# Antibody Fv variants against an MSMEG_0570 family protein

The target is an MSMEG_0570 family protein from Actinomycetes, possibly a single domain of it: MPEIVFRVRWPDASVQQCYSPSTVVEEFFVPGDSYPVAEFVDRSRTALNQASERVRRIYGFGCAQAAAQLADIEARAKSFEDGRVVVEGFER

The starting Fv, with its heavy (H:) and light (L:) chains each numbered sequentially, is: VH: QVQLVQSGAEVKKPGSSVKVSCKASGYISPEAASSWVRQAPGQGLEYLGIIDLEEDYTNYNEKFKGRVTITADKSTSTAYMELSSLRSEDTAVYYCARTEVDDDDDDDPKEVWGQGTMVTVSS VL: DVVMTQSPLSLPVTLGQPASISCRSSQSLLGYLGINFLYWFQQRPGQSPRRLIYEASNRASGVPDRFSGSGSGTDFTLKISRVEAEDVGVYYCMQSVNSQKTFGQGTKLEIK

Every structure and outcome described here is a computed prediction, and none has been measured.

## CDR-H2 and its neighbours around target R54 and Y59

Round 1 takes the starting Fv as the template, and under H:D52F/L:N98R, predicted affinity for the target falls sharply. In the template, H:D52 of CDR-H2 forms a salt bridge with R54 and both hydrogen-bonds to and rests against Y59 (unprefixed residues are the target's). L:N98, in CDR-L3, only grazes F61. The variant cannot be placed reliably. Phenylalanine offers neither polar bond, which is a likely cause, though the arginine may contribute.

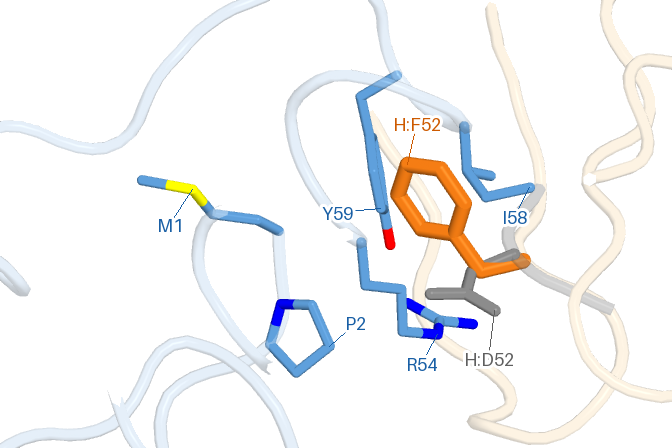
H:D52F laid onto the template's pose, with the old side chain gray, the new one orange, and target residues including R54 and Y59 blue. These views use one predicted model apiece and draw its polar contacts as dashes; some don't hold up in repeat predictions, and the text doesn't count them.

In round 2, the binder carrying H:I50Y/H:Y57M is computed to bind far less favorably than the template. Both original CDR-H2 residues lie against Y59, and H:Y57 also covers M1 and P2 and hydrogen-bonds to the M1 backbone. No dependable pose emerges. Tyrosine at H:50 could crowd Y59, and methionine at H:57 gives up a flat ring, but the two effects cannot be separated.

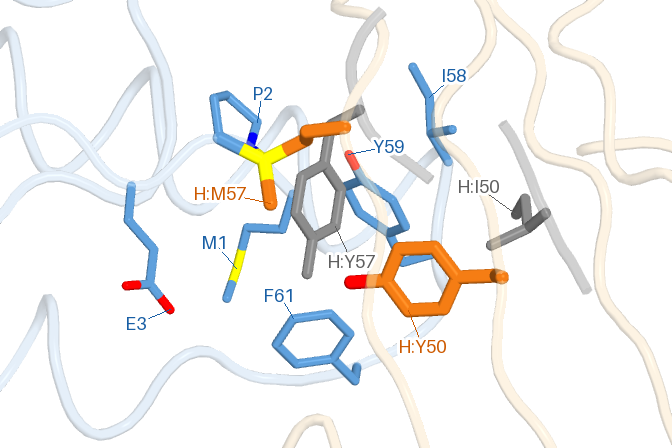
H:I50Y/H:Y57M beside target M1, P2, Y59 and F61.

Round 3 tries H:T99E, and the modelled grip neither tightens nor loosens. This CDR-H3 position only brushes R57 and I58 with either side chain, so the new acid finds no salt bridge despite the nearby arginine. Elsewhere, the bridge from H:E54 to R54 and the contact of L:Y32 with A67 disappear at no evident cost. A tie leaves the template unchanged.

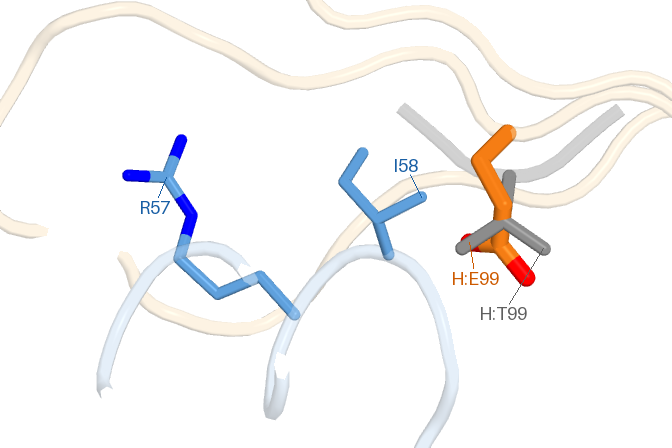
H:T99E with target R57 and I58.

Under H:E54D/H:D107M, in round 4, predicted affinity holds steady. The shorter acid at H:54 still pairs with R54. In CDR-H3, methionine removes a negative charge that sat close to E53, but makes only glancing contact with R57. Relieving that apparent repulsion brings no net benefit in this pair.

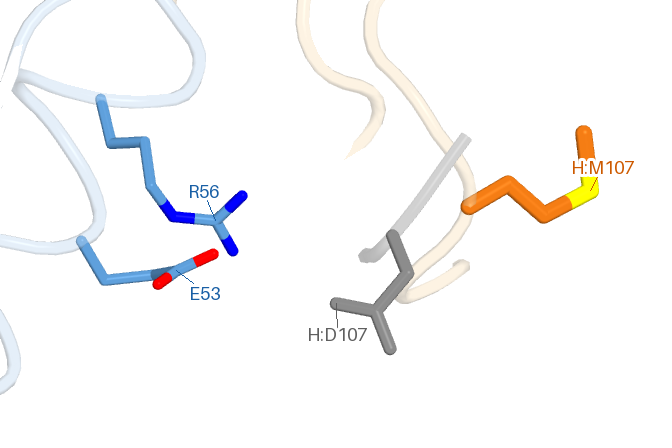
H:D107M with target E53 and R56.

Round 5 brings H:D52E/H:Y57F, which computationally binds comparably to the template. Glutamate preserves the interactions with R54 and Y59 and also reaches I58. Phenylalanine still covers M1 and P2, but loses the backbone hydrogen bond and the Y59 contact. Around them, H:N59 and L:S96 settle against F61, while H:E54 loses its salt bridge and H:E55 its S22 bond and its packing against R54. Keeping an acid and an aromatic ring seems to let gains and losses balance.

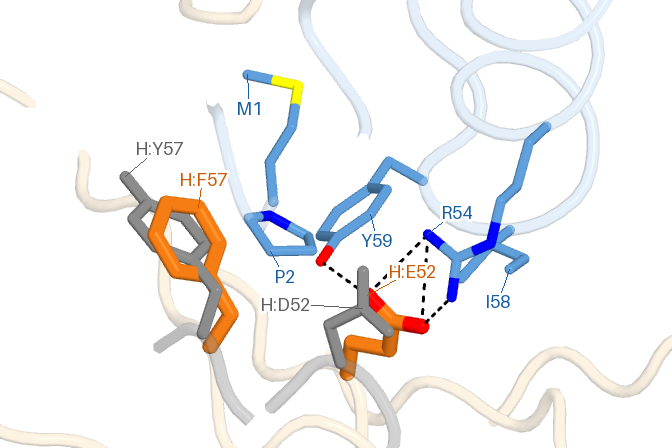
H:D52E/H:Y57F among target M1, P2, R54, I58 and Y59.

## The S22–T23 patch, R54 and the edges of the site

In round 6, the predicted grip of the H:E55T/H:P109Y variant loosens. H:E55 ties two parts of the target to CDR-H2: it hydrogen-bonds to S22 and to the side chain and backbone of T23, lies against P2, and forms a salt bridge with R54. The short, neutral threonine merely skims R54 and Y59. Tyrosine at H:109 in CDR-H3 meets R57 more fully than proline did, so the lost glutamate network is the likelier cause.

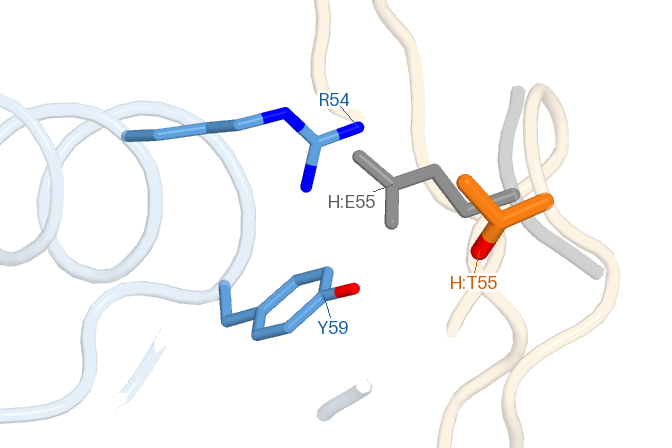
H:E55T near target R54 and Y59, with the template laid onto the new pose.

Under H:D52R/L:Y32M, in round 7, expected affinity drops steeply. The model finds no convincing placement, so only the old contacts can guide us. Arginine replaces the acid that held R54 and Y59, and presumably repels R54. Methionine replaces a CDR-L1 ring that leaned on A67, and its share of the loss is unresolved.

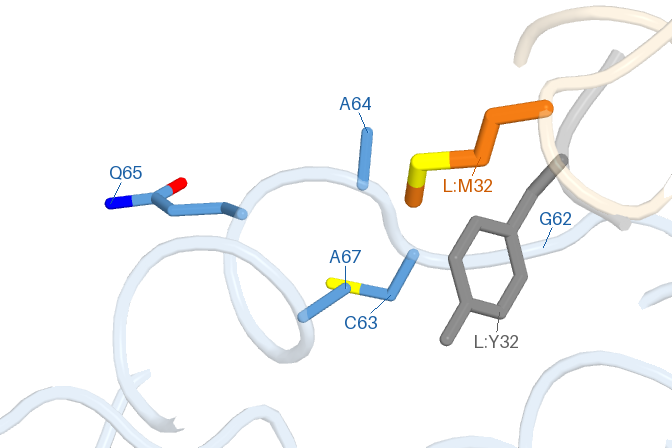
L:Y32M laid onto the template's pose, near target G62, A64 and A67.

Round 8 tests L:Y32S alone, and the variant is computed to bind about as well as the template. Serine scarcely reaches A67, so the tyrosine's contact there appears dispensable. That points toward H:D52R as the main trouble in the previous round.

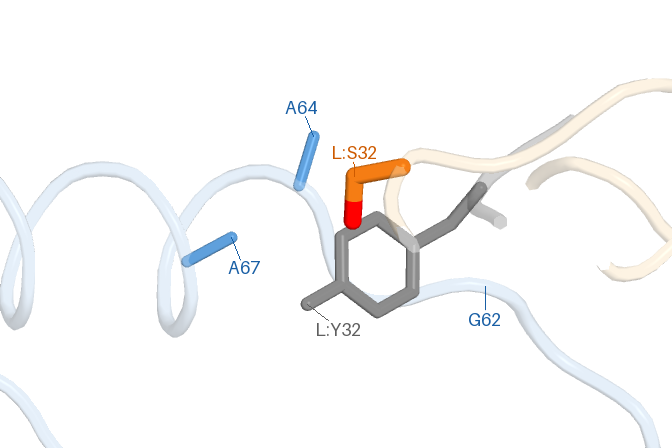
L:Y32S with target G62, A64 and A67.

With H:E55K, in round 9, the modelled grip loosens, and the pose becomes uncertain. Lysine cannot accept hydrogen bonds from S22 and T23 as a carboxylate can, and it would bring positive charge toward R54. Either could account for the loss.

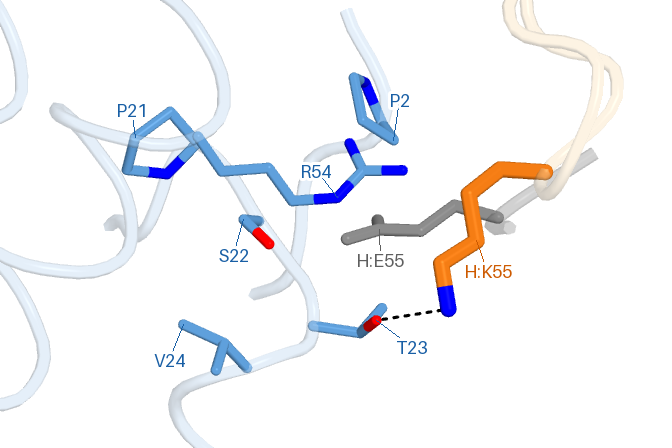
H:E55K beside target P2, S22, T23 and R54.

Under H:D52T, in round 10, predicted affinity goes far down, and no trustworthy complex forms. This single edit shows that changing H:52 is enough for a large loss. Threonine is close to aspartate in size, so the probable cause is the missing carboxylate between R54 and Y59. That fits the phenylalanine and arginine variants, and the tolerance for glutamate.

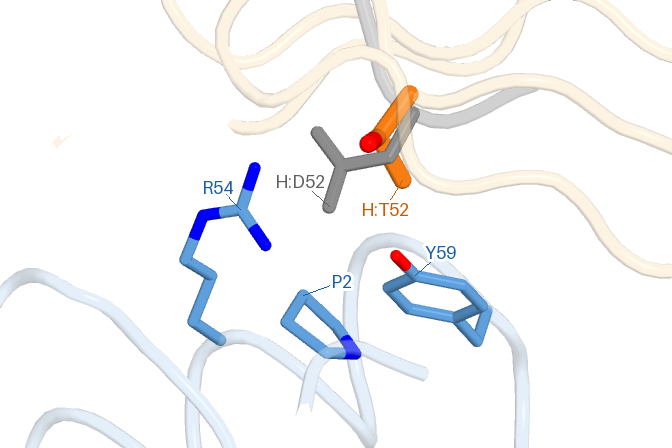
H:D52T laid onto the template's pose, with target P2, R54 and Y59.

In round 11, the binder carrying H:E55R is computed to bind less favorably than the template. Its placement is unsettled, as with lysine. Arginine is long enough to span the site, so the shared deficit with lysine and threonine is probably the lack of an acid for S22, T23 and R54.

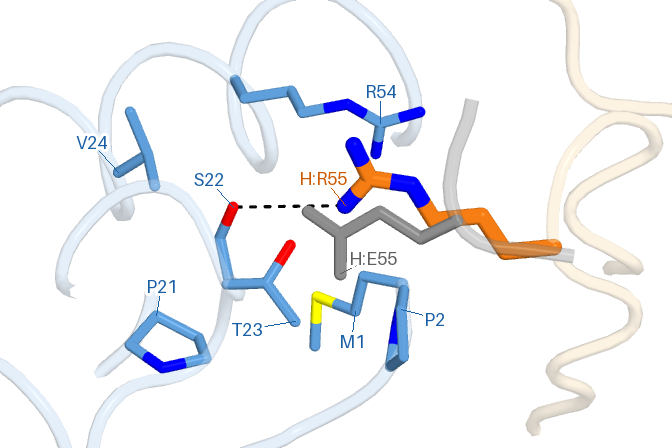
H:E55R beside target P2, S22, T23 and R54.

Round 12 makes H:D107N, and the predicted grip stays about the same. The amide removes the charge near E53 and only lightly touches R56 and R57. Together with the methionine variant, this suggests that the neighbouring like charges cost little.

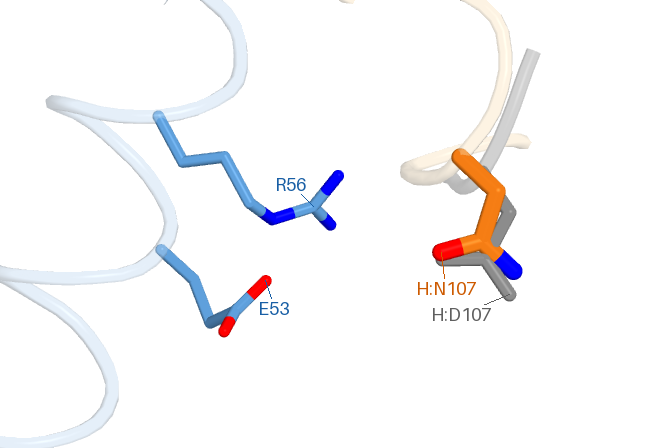
H:D107N with target E53 and R56.

Under H:E55K/H:Y57F, in round 13, modelled affinity goes down, again without a reliable pose. The edits remove the acid serving S22, T23 and R54 and the hydroxyl that bonded to M1. The outcome resembles that of H:E55K alone, so phenylalanine offers no evident rescue. The starting Fv is still the template.

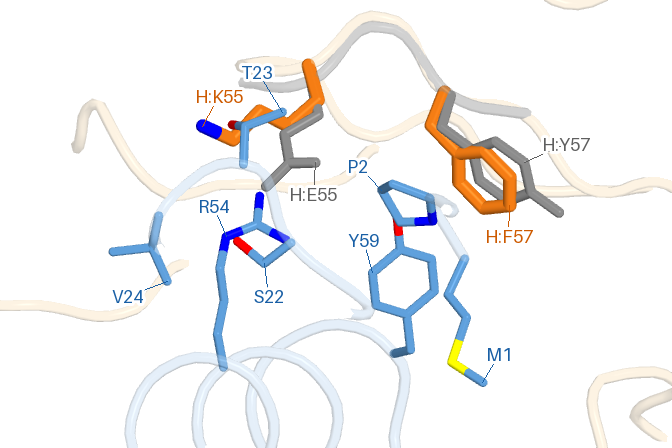
H:E55K/H:Y57F laid onto the template's pose, near target M1, S22, T23, R54 and Y59.

## CDR-H1 and the target's N-terminus

In round 14, the binder carrying H:E31N is computed to bind more favorably than the template. This CDR-H1 residue trades its salt bridge with R54 for a hydrogen bond. H:E54 also shifts from bridging R54 to resting against it, H:E55 stops packing there, and L:Y32 moves from A67 to R56. With H:D52, H:E54 and H:E55 already gathered around one arginine, a neutral partner may ease the crowding of negative charge. This variant becomes the template.

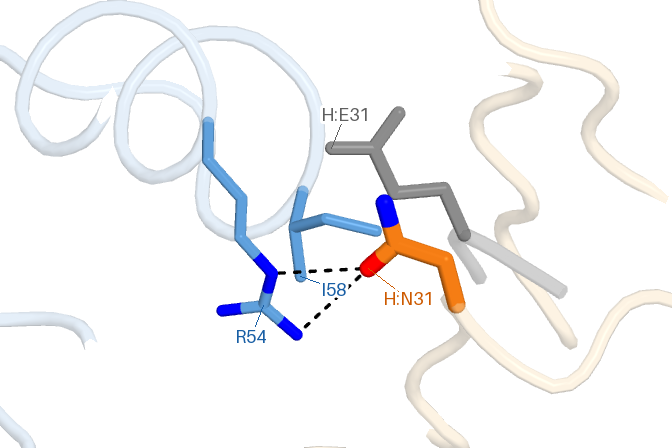
H:E31N with target R54 and I58.

Round 15 adds H:Y57D/H:P109V, and the predicted grip loosens greatly. Aspartate still touches M1 and P2 but loses the M1 hydrogen bond and the contact with Y59. Valine lies against R57, as proline does in this template, and H:E54 returns to its salt bridge. I suspect the exchange of a ring for a small acid on a largely nonpolar patch, since the phenylalanine of round 5 was tolerated, though losing proline could also alter CDR-H3. Neither edit is kept.

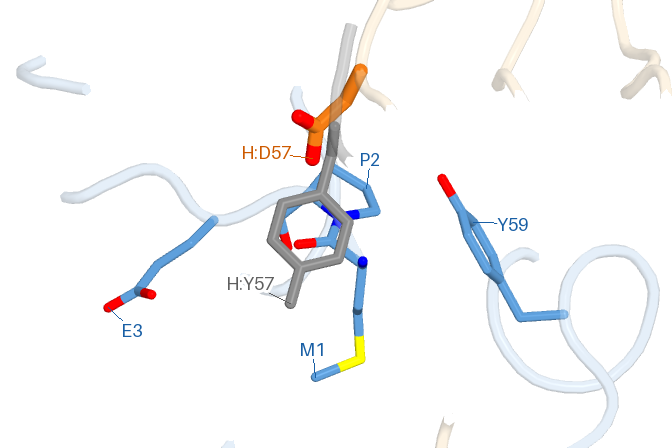
H:Y57D among target M1, P2, E3 and Y59.

Under H:N31E/L:N98L, in round 16, expected affinity goes down. The restored glutamate loses asparagine's bond to R54 and just grazes I58, while L:98 stays marginal to F61. H:E54 swaps packing for its salt bridge, L:Y32 leaves R56, and L:Y39 loses its hydrogen bond to the G60 backbone. The result agrees with a preference for asparagine at H:31, although leucine may play a part. The template stands.

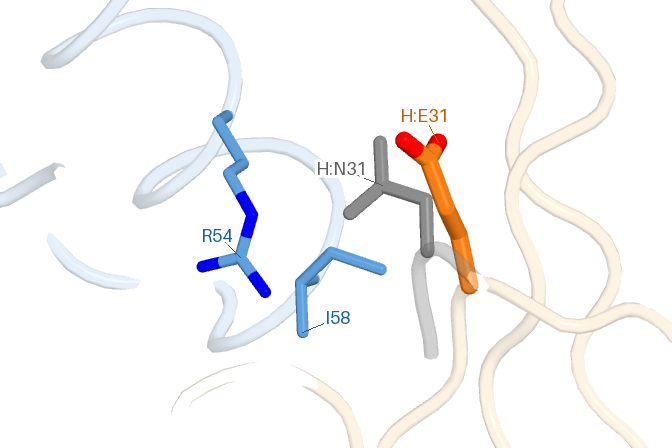
H:N31E with target R54 and I58.

## The light chain around target F61

In round 17, the binder carrying L:V97I/L:S99I is computed to bind more favorably than the template. In CDR-L3, isoleucine at L:99 keeps serine's contact with F61 and extends to Y59, whereas L:97 hardly meets F61 before or after. A branched hydrocarbon against two aromatic residues is a plausible source of the gain, but neither edit is tested alone. Both pass into the template.

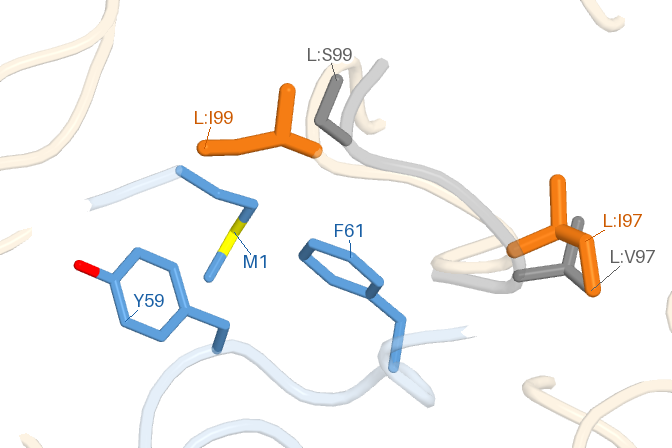
L:V97I/L:S99I with target M1, Y59 and F61.

In round 18, the modelled grip of the H:S29V/L:F37T variant tightens. In CDR-L1, phenylalanine lay across R56, G60 and F61, and threonine keeps only F61. H:29, in CDR-H1, makes no stable target contact in either form. Elsewhere, H:A33 now meets I58 and L:Y32 meets A64. The smaller side chain may let the Fv settle differently, or valine may reshape its loop, but the edited residues' own contacts do not explain the gain. Both edits are kept.

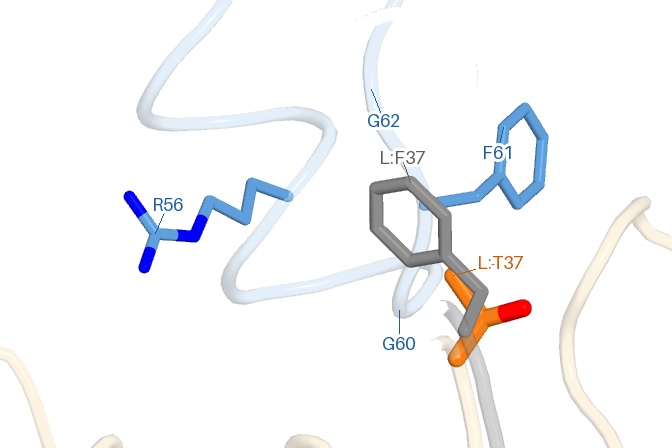
L:F37T beside target R56, G60, F61 and G62.

## The interface as a whole

The best design of the series carries H:S29V/H:E31N/L:F37T/L:V97I/L:S99I, has a confidently modelled interface, and is predicted to bind far better than the start: VH: QVQLVQSGAEVKKPGSSVKVSCKASGYIVPNAASSWVRQAPGQGLEYLGIIDLEEDYTNYNEKFKGRVTITADKSTSTAYMELSSLRSEDTAVYYCARTEVDDDDDDDPKEVWGQGTMVTVSS VL: DVVMTQSPLSLPVTLGQPASISCRSSQSLLGYLGINTLYWFQQRPGQSPRRLIYEASNRASGVPDRFSGSGSGTDFTLKISRVEAEDVGVYYCMQSINIQKTFGQGTKLEIK

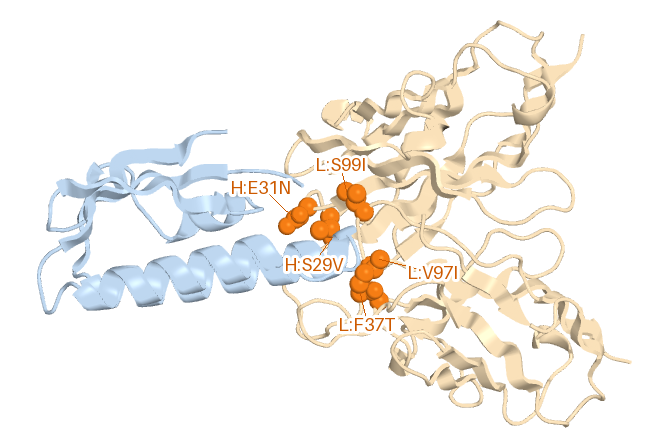
The whole final complex, with the target pale blue, the binder pale orange, and side chains that differ from the start as orange spheres.

The predictions favor a binder anchored on R54 and Y59 through CDR-H2. The clearest preference is for an acid at H:52, either aspartate or glutamate, that engages both. Glutamate is favored at H:55 for its hydrogen bonds to S22 and T23. More acid is not always better: at H:31, a neutral asparagine bonded to R54 outranks glutamate.

On the evidence of paired edits, the predictions also favor an aromatic ring at H:57 over M1 and P2, isoleucine retained at H:50 against Y59, and isoleucine at L:99 against Y59 and F61, accompanied by L:I97. Threonine at L:37 is favored together with valine at H:29. The best model also holds the Y59–G60 backbone through L:Y39, L:S96 and L:K101 and pairs L:E55 with R56, though these positions are untested.

The substitutions to avoid are non-acidic residues at H:52, positive charge at H:55, and probably a short neutral residue at H:55 or loss of the ring at H:57. Adding an acid at H:99, neutralizing H:107 or shrinking L:32 makes little predicted difference.